Mutating a nanobody against a MADS-box protein

Our target is a MADS-box domain-containing protein from seed plants: MGRGRVELKRIENKINRQVTFSKRRNGLLKKAYELSVLCDAEVALIIFSSRGKLYEFGSAGTTKTLERYQHCCYNAQDSNGALSETQSWYQEMSKLKAKFEALQRTQRSTSRL

Our starting nanobody, numbered sequentially along its chain, is: QVQLQESGGGLVQAGSSLRLACAATGSISSIFAMGWYRQAPGKQRGMVAIIFVDGTTNYADSVKGRFTISRDNAKNTVYLQMNSLKPEDTATYYCHAFPLVRRGGSDRTEQYWGQGTQVTVSS

Predicted starting complex, target first:
Amino acid sequence: MGRGRVELKRIENKINRQVTFSKRRNGLLKKAYELSVLCDAEVALIIFSSRGKLYEFGSAGTTKTLERYQHCCYNAQDSNGALSETQSWYQEMSKLKAKFEALQRTQRSTSRL
Amino acid sequence: QVQLQESGGGLVQAGSSLRLACAATGSISSIFAMGWYRQAPGKQRGMVAIIFVDGTTNYADSVKGRFTISRDNAKNTVYLQMNSLKPEDTATYYCHAFPLVRRGGSDRTEQYWGQGTQVTVSS
């Protein structure tokens, strides 16, 4: 009975969606941790929930790994000189970094959180 | 901030047992993972045992069957029962925690380390 299940799925899907997110987020965090420890991998995992809550894991620190990623993107270029998808991300990250640093300058005139 | 306090280290003969404890205190919403790492002089710090928030565990191959990690959630305390100790187990043992902490209105995971407790196993 797909039509009845669709309506019950919408109400239950909202509650089930929240439970599923927490369970799968924790599973992803666990796998990232295991990969970093068992295989000596450098891992960064960044999750924004649908409500904008941030969850992150960085085996060597998220900032360090993101900078390493940016260096890889900056050096990547296709044979025709066109920007790769990765270099487009690098350009966007540079814009966000500049905005963040500007906001930090404004916040330095206020008390610490 | 989170603080980790280790206890239970010492000098023992090979074949003996020790139990390490590590208590986590501070502004903790939850602890995703806790565990034990060890470092012998001149070597890199290596994983010994980890327990996750869902109760699952991982062990280094060198300690499987001899060491058991457990957790008291009410006390935010992790224990390492070390049986059949060998001289190769001699190291500084560090408690490690991966709590979810509040920073600026958001939750973040951060790594925390204890000061370390010495375990020395004589032959």

Every structure and every change in binding here comes from computation, not measurement.

1. The variant with T56S and F98L is annotated as affinity-preserving in the prediction. In the nanobody's CDR2, serine keeps the hydroxyl of Thr56 and its hydrogen bond to the target's Lys30. In CDR3, Leu98 lies against the target's Tyr33 and Phe57, just as phenylalanine does. We keep the starting sequence as our working design.

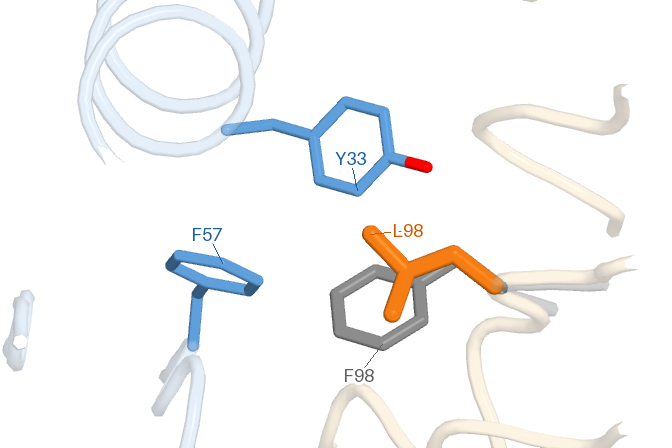
F98L beside the target's Tyr33 and Phe57, with the old side chain gray, the new one orange and target residues blue. These views use one predicted model apiece and draw its polar contacts as dashes; some don't hold up in repeat predictions, and the text doesn't count them.

2. The sequence containing L100Y is predicted to bind about as tightly as before. Leu100, in CDR3, has no lasting contact, whereas tyrosine reaches the target's Leu29 and hydrogen-bonds to Asn26. Two CDR2 contacts disappear, however, Ile50 with the target's Val37 and Phe52 with Glu34, which may offset the gain. We leave it aside.

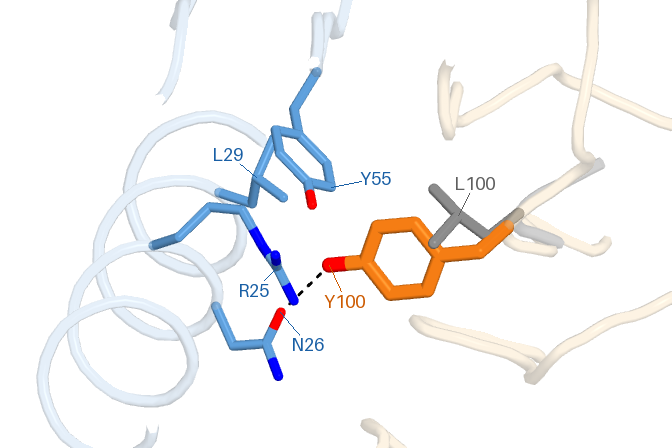
L100Y with the target's Arg25, Asn26, Leu29 and Tyr55.

3. Under S106Q and D107A, computed affinity holds steady. These CDR3 positions start with little hold on the target's strand from Lys53 to Tyr55. Now Gln106 rests on Leu54, while Ala107 meets Tyr55 and forms a backbone hydrogen bond with Leu54. The same two CDR2 contacts drop out, and the working design stands.

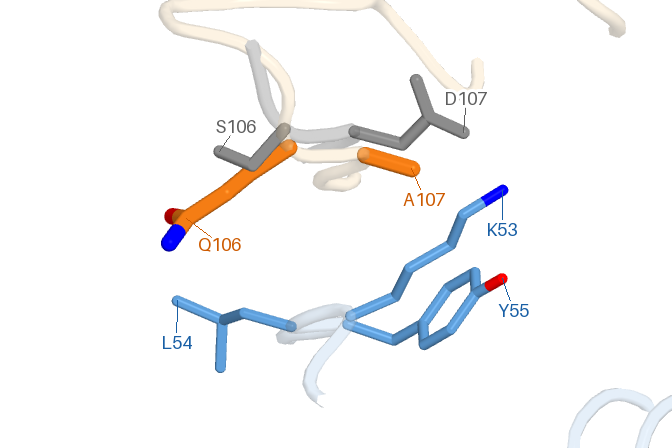
S106Q and D107A along the target's Lys53, Leu54 and Tyr55.

4. Variant T56D is predicted to preserve affinity. Aspartate turns the hydrogen bond with the target's Lys30 into a salt bridge, a natural pairing of charges. But the nanobody's Asp54 already pairs with that lysine, so a second acid may add little. Ile50 and Asn58 also lose their contacts with the target's Val37 and Glu34. We do not keep it.

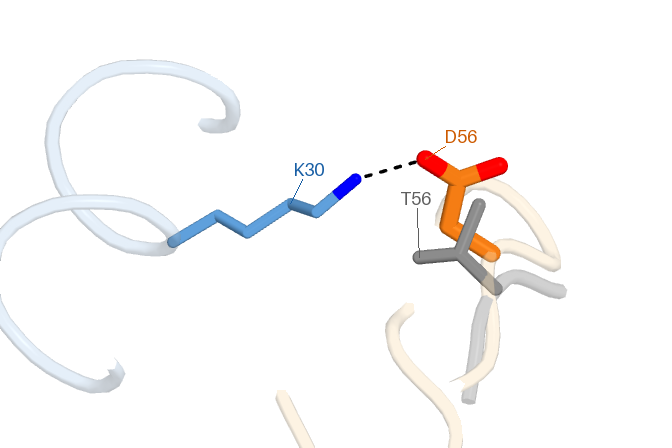
T56D next to the target's Lys30.

5. The sequence containing F98L and T109A is modelled as binding more tightly. Leu98 retains the target's Tyr33 and Phe57. Thr109, in CDR3, hydrogen-bonds to the backbone of the target's Glu56; alanine bonds there backbone to backbone and also nestles against Leu29 and Phe57. Smaller side chains may let the loop sit closer, though this candidate cannot divide the credit. It becomes the working design.

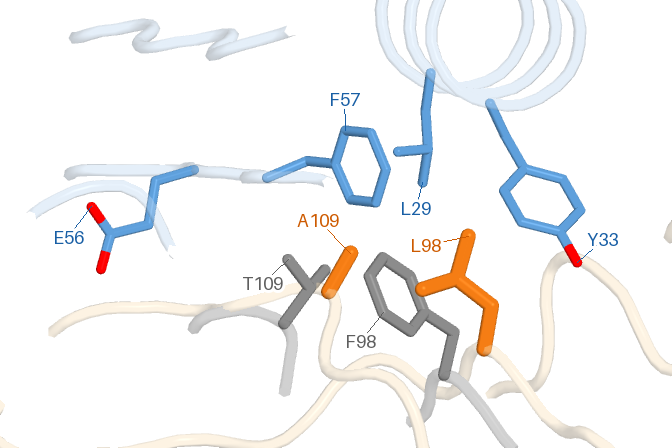
F98L and T109A among the target's Leu29, Tyr33, Glu56 and Phe57.

6. Under A109P, predicted affinity goes down. Proline still touches the target's Glu56, but loses the backbone bond to it, along with Leu29 and Phe57. The nanobody shifts, and although Gln111 gains a bond to the target's Gly58, Ser106 and Asp107 both let go of Leu54. Proline has no backbone NH to donate, which plausibly disrupts the pairing with this strand. Alanine stays.

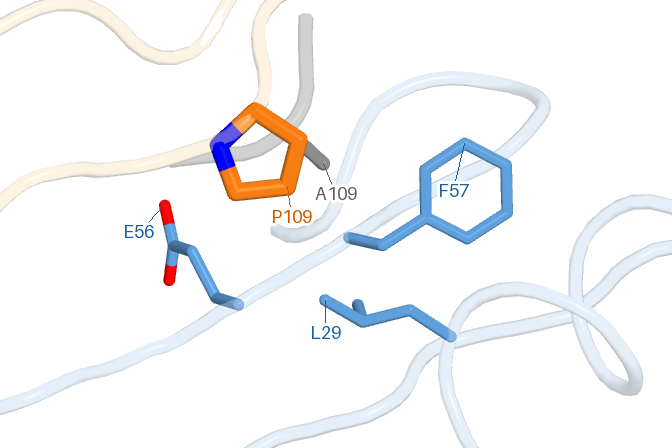
A109P with the target's Leu29, Glu56 and Phe57.

7. The variant with I50M and D54Y is annotated as lowering computed affinity. In the working design's CDR2, Ile50 covers the target's Tyr33 and Val37, and Asp54 forms the salt bridge to Lys30. The mutant cannot be placed reliably, so we have no new contacts to read. Removing the acid may matter, but either mutation could be responsible, and we drop both.

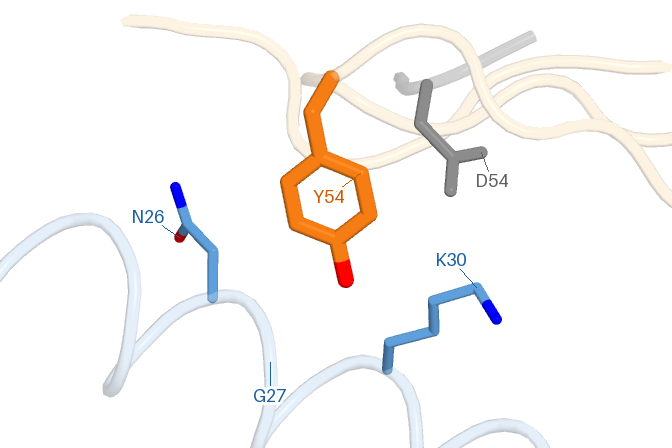
D54Y near the target's Asn26, Gly27 and Lys30.

8. The sequence containing L100W is expected to bind more tightly. Where leucine finds no regular partner, tryptophan lies against the target's Arg25, Leu29 and Tyr55. Its broad double ring seems able to span helix and strand, a reach that tyrosine does not show in candidate 2. Trp100 joins the working design.

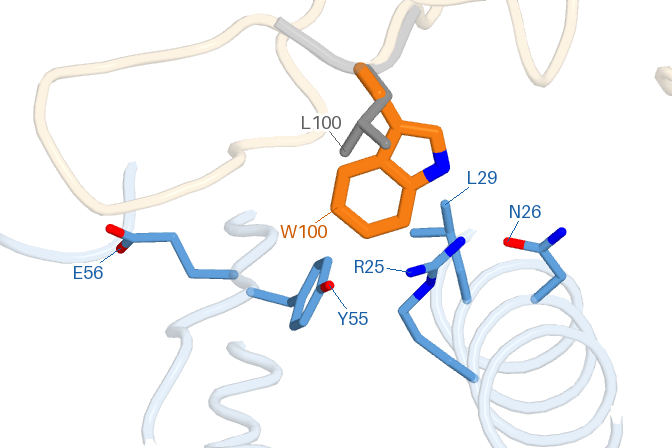
L100W with the target's Arg25, Asn26, Leu29, Tyr55 and Glu56.

9. Under F32W and F52W, modelled affinity falls sharply. In CDR1, Trp32 keeps phenylalanine's contacts with the target's Asn26 and Leu29 but loses Lys30. In CDR2, Trp52 still meets Lys30, Tyr33 and Glu34, while nearby Asn58 loses its hydrogen bond to Glu34. These modest changes hardly explain so large a drop, though two bigger rings may crowd the helix. Neither is kept.

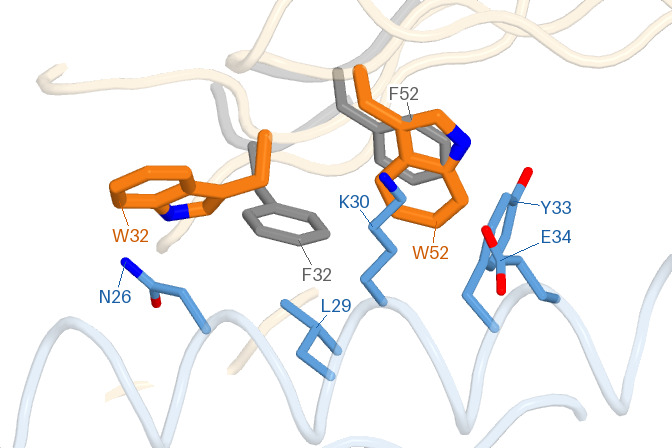
F32W and F52W against the target's Asn26, Leu29, Lys30, Tyr33 and Glu34.

10. Variant W100E is predicted to lower affinity. Glutamate makes a salt bridge with the target's Arg25 but gives up Leu29 and Tyr55. Despite new contacts from the nanobody's Ala33 and Gln111, its framework Tyr37 loses a hydrogen bond to the target's Tyr33, and Leu98 leaves Leu29. One charge pair apparently cannot replace a broad nonpolar contact, so tryptophan stays.

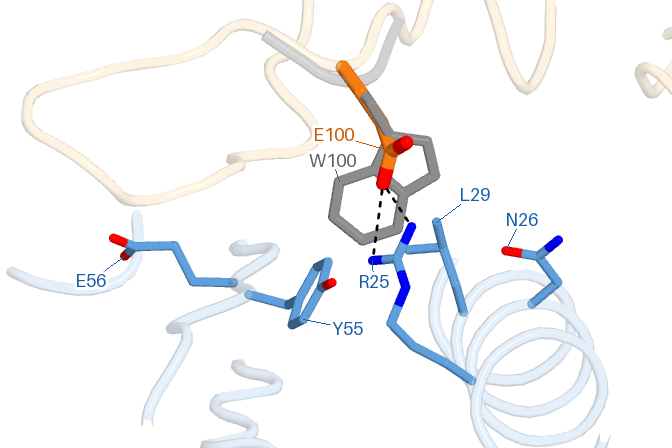
W100E with the target's Arg25, Asn26, Leu29, Tyr55 and Glu56.

11. The sequence containing A33L and R108H binds with essentially unchanged tightness in the model. In CDR1, leucine rests on the target's Tyr33, which alanine only grazes, but Leu98 loses that same ring. In CDR3, His108 replaces arginine's salt bridge to the target's Glu56 with a hydrogen bond. These look like even trades, and we adopt neither.

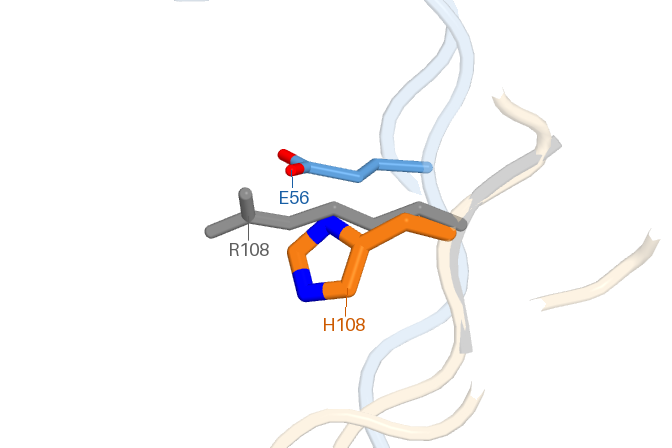
R108H beside the target's Glu56.

12. Under S106G, predicted affinity stays level. Ser106 leans on the target's Leu54, and glycine, with no side chain, all but loses that contact. We can infer that this side chain contributes little. The working design keeps serine.

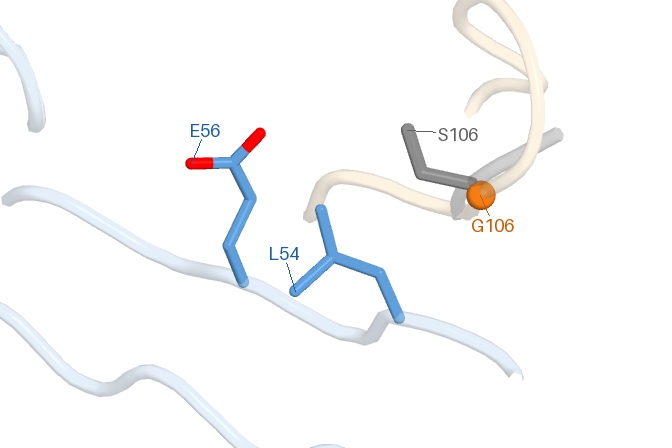
S106G with the target's Leu54 and Glu56.

13. The variant with T56R and S106N is annotated as affinity-lowering in the prediction. Asn106 retains the target's Leu54. Arg56, however, loses threonine's bond to the target's Lys30 without finding another partner, and the salt bridge from the nanobody's Asp54 goes too. A positive charge beside that lysine is the likelier culprit, since serine and aspartate are tolerated here, but it is not tested alone. We discard both.

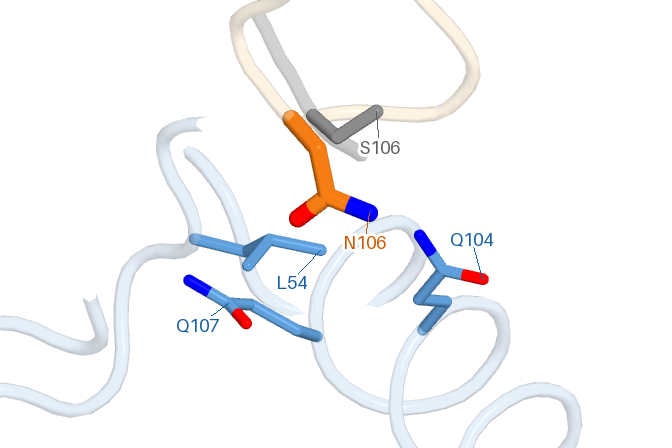
S106N with the target's Leu54, Gln104 and Gln107, the old nanobody laid onto the new pose.

14. The sequence containing L98F is predicted to bind far more loosely. Both side chains touch the target's Leu29, Tyr33 and Phe57, and the only loss is between the nanobody's Phe52 and the target's Glu34, so contacts explain little. Recall that leucine brings no gain in candidate 1, alongside T56S. Perhaps the ring fits poorly only once Ala109 and Trp100 share this surface. Leucine stays.

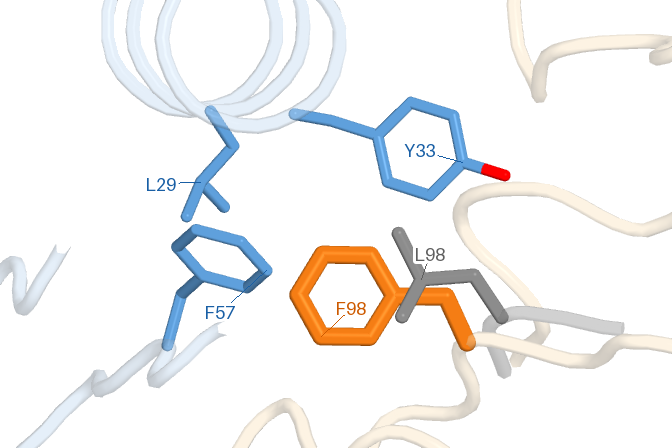
L98F among the target's Leu29, Tyr33 and Phe57.

15. Under A109T, computed affinity goes down. Threonine keeps alanine's contacts with the target's Leu29 and Phe57 and the backbone bond to Glu56, but Leu98 loses Leu29. The branched side chain may nudge its neighbor aside. We retain alanine, and with candidate 14 this shows that each mutation from candidate 5 now matters on its own.

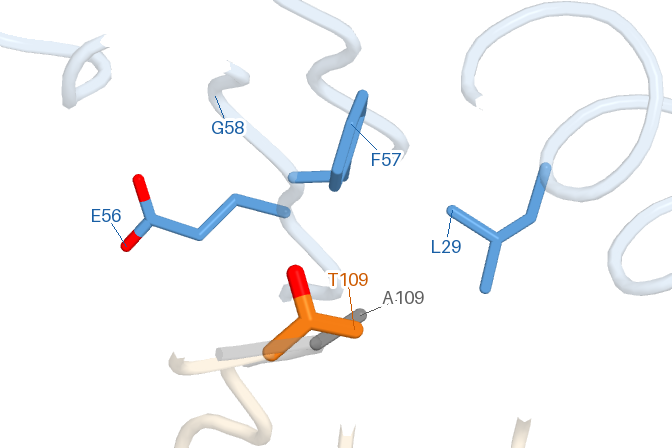
A109T with the target's Leu29, Glu56, Phe57 and Gly58.

16. Variant Q111H is predicted to enhance affinity. Gln111, in CDR3, hydrogen-bonds to the backbone of the target's Ser59. Histidine keeps that bond, adds one to the backbone of Gly58, and sets its ring against Phe57. A side chain both polar and aromatic seems well suited to this end of the strand. His111 enters the working design.

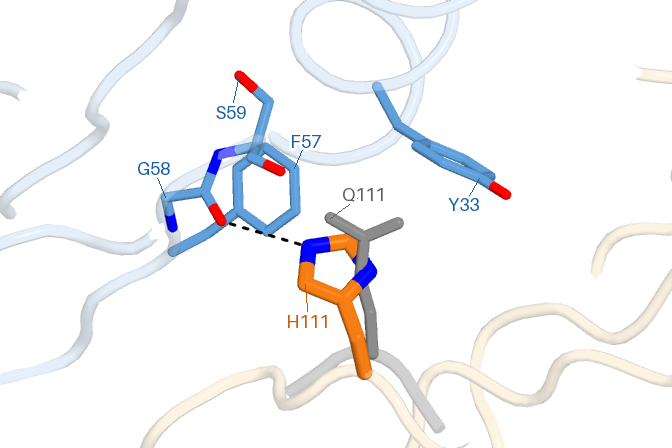
Q111H with the target's Tyr33, Phe57, Gly58 and Ser59.

17. The sequence containing L98V and R108E is expected to bind much more loosely. No trustworthy complex emerges, so we can reason only from the old contacts. Valine may be too short to reach the target's Leu29, Tyr33 and Phe57, and glutamate would put a like charge where Arg108 pairs with the target's Glu56. We cannot separate the two, and keep neither.

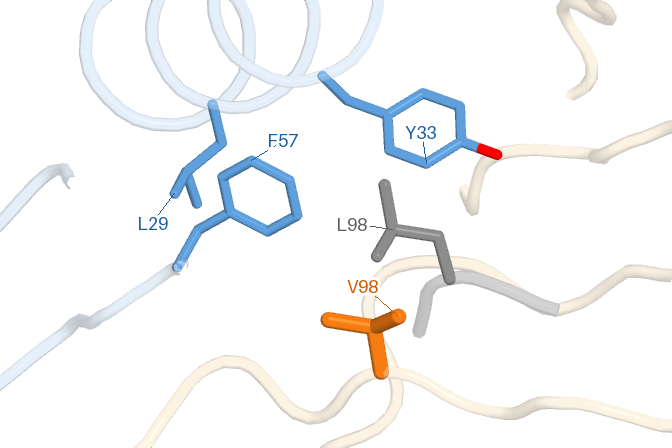
L98V with the target's Leu29, Tyr33 and Phe57.

18. Under F32Q and R103Y, predicted affinity goes up. Gln32 gives up phenylalanine's contact with the target's Lys30, keeps Leu29, and hydrogen-bonds to Asn26, a good match between amides. His111 loses its bond to the target's Ser59. Position 103, in CDR3, has no lasting contact as arginine or tyrosine. The new bond is the visible gain, but removing a positive charge could also help, and we carry both mutations forward.

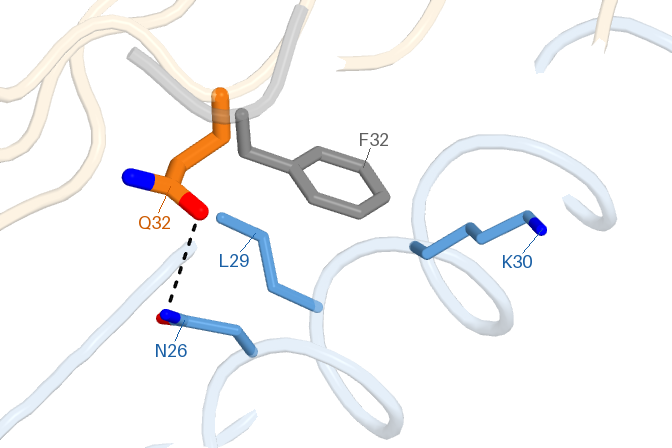
F32Q with the target's Asn26, Leu29 and Lys30.

That last candidate is the best overall. It carries F32Q, F98L, L100W, R103Y, T109A and Q111H, has a confidently modelled interface, and is predicted to bind far better than the start.

Its sequence is: QVQLQESGGGLVQAGSSLRLACAATGSISSIQAMGWYRQAPGKQRGMVAIIFVDGTTNYADSVKGRFTISRDNAKNTVYLQMNSLKPEDTATYYCHALPWVRYGGSDRAEHYWGQGTQVTVSS

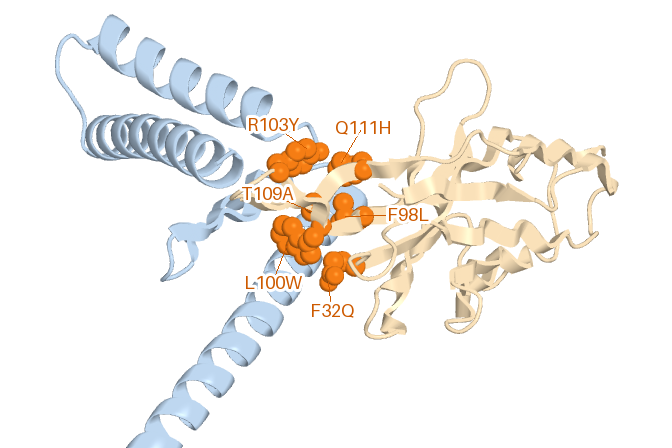
The whole final complex, with the target pale blue, the nanobody pale orange and side chains that differ from the start as orange spheres.

So what does this target want? The predictions favor covering the patch formed by its Leu29, Tyr33, Tyr55 and Phe57 with carefully sized side chains: leucine at nanobody position 98, alanine at 109 and a broad tryptophan at 100. They favor a CDR3 whose backbone pairs with the target's strand through 107 and 109, with arginine or a hydrogen-bonding histidine at 108 facing Glu56, and histidine at 111 near Phe57 and Gly58.

Along the target's helix, the favored design offers Gln32 to Asn26, and Asp54 and a small polar residue at 56 to Lys30. It surrounds the target's Tyr33 with Ile50 and Phe52, plus hydrogen bonds from the nanobody's Tyr37 and His96. Position 106 appears forgiving.

The predictions argue against proline or threonine at 109, glutamate at 100, and phenylalanine at 98 once its neighbors are in place. Less certainly, since these mutations come in pairs, they discourage tryptophans at 32 and 52, methionine at 50, losing the acid at 54, valine at 98, and like charges facing the target's Lys30 or Glu56.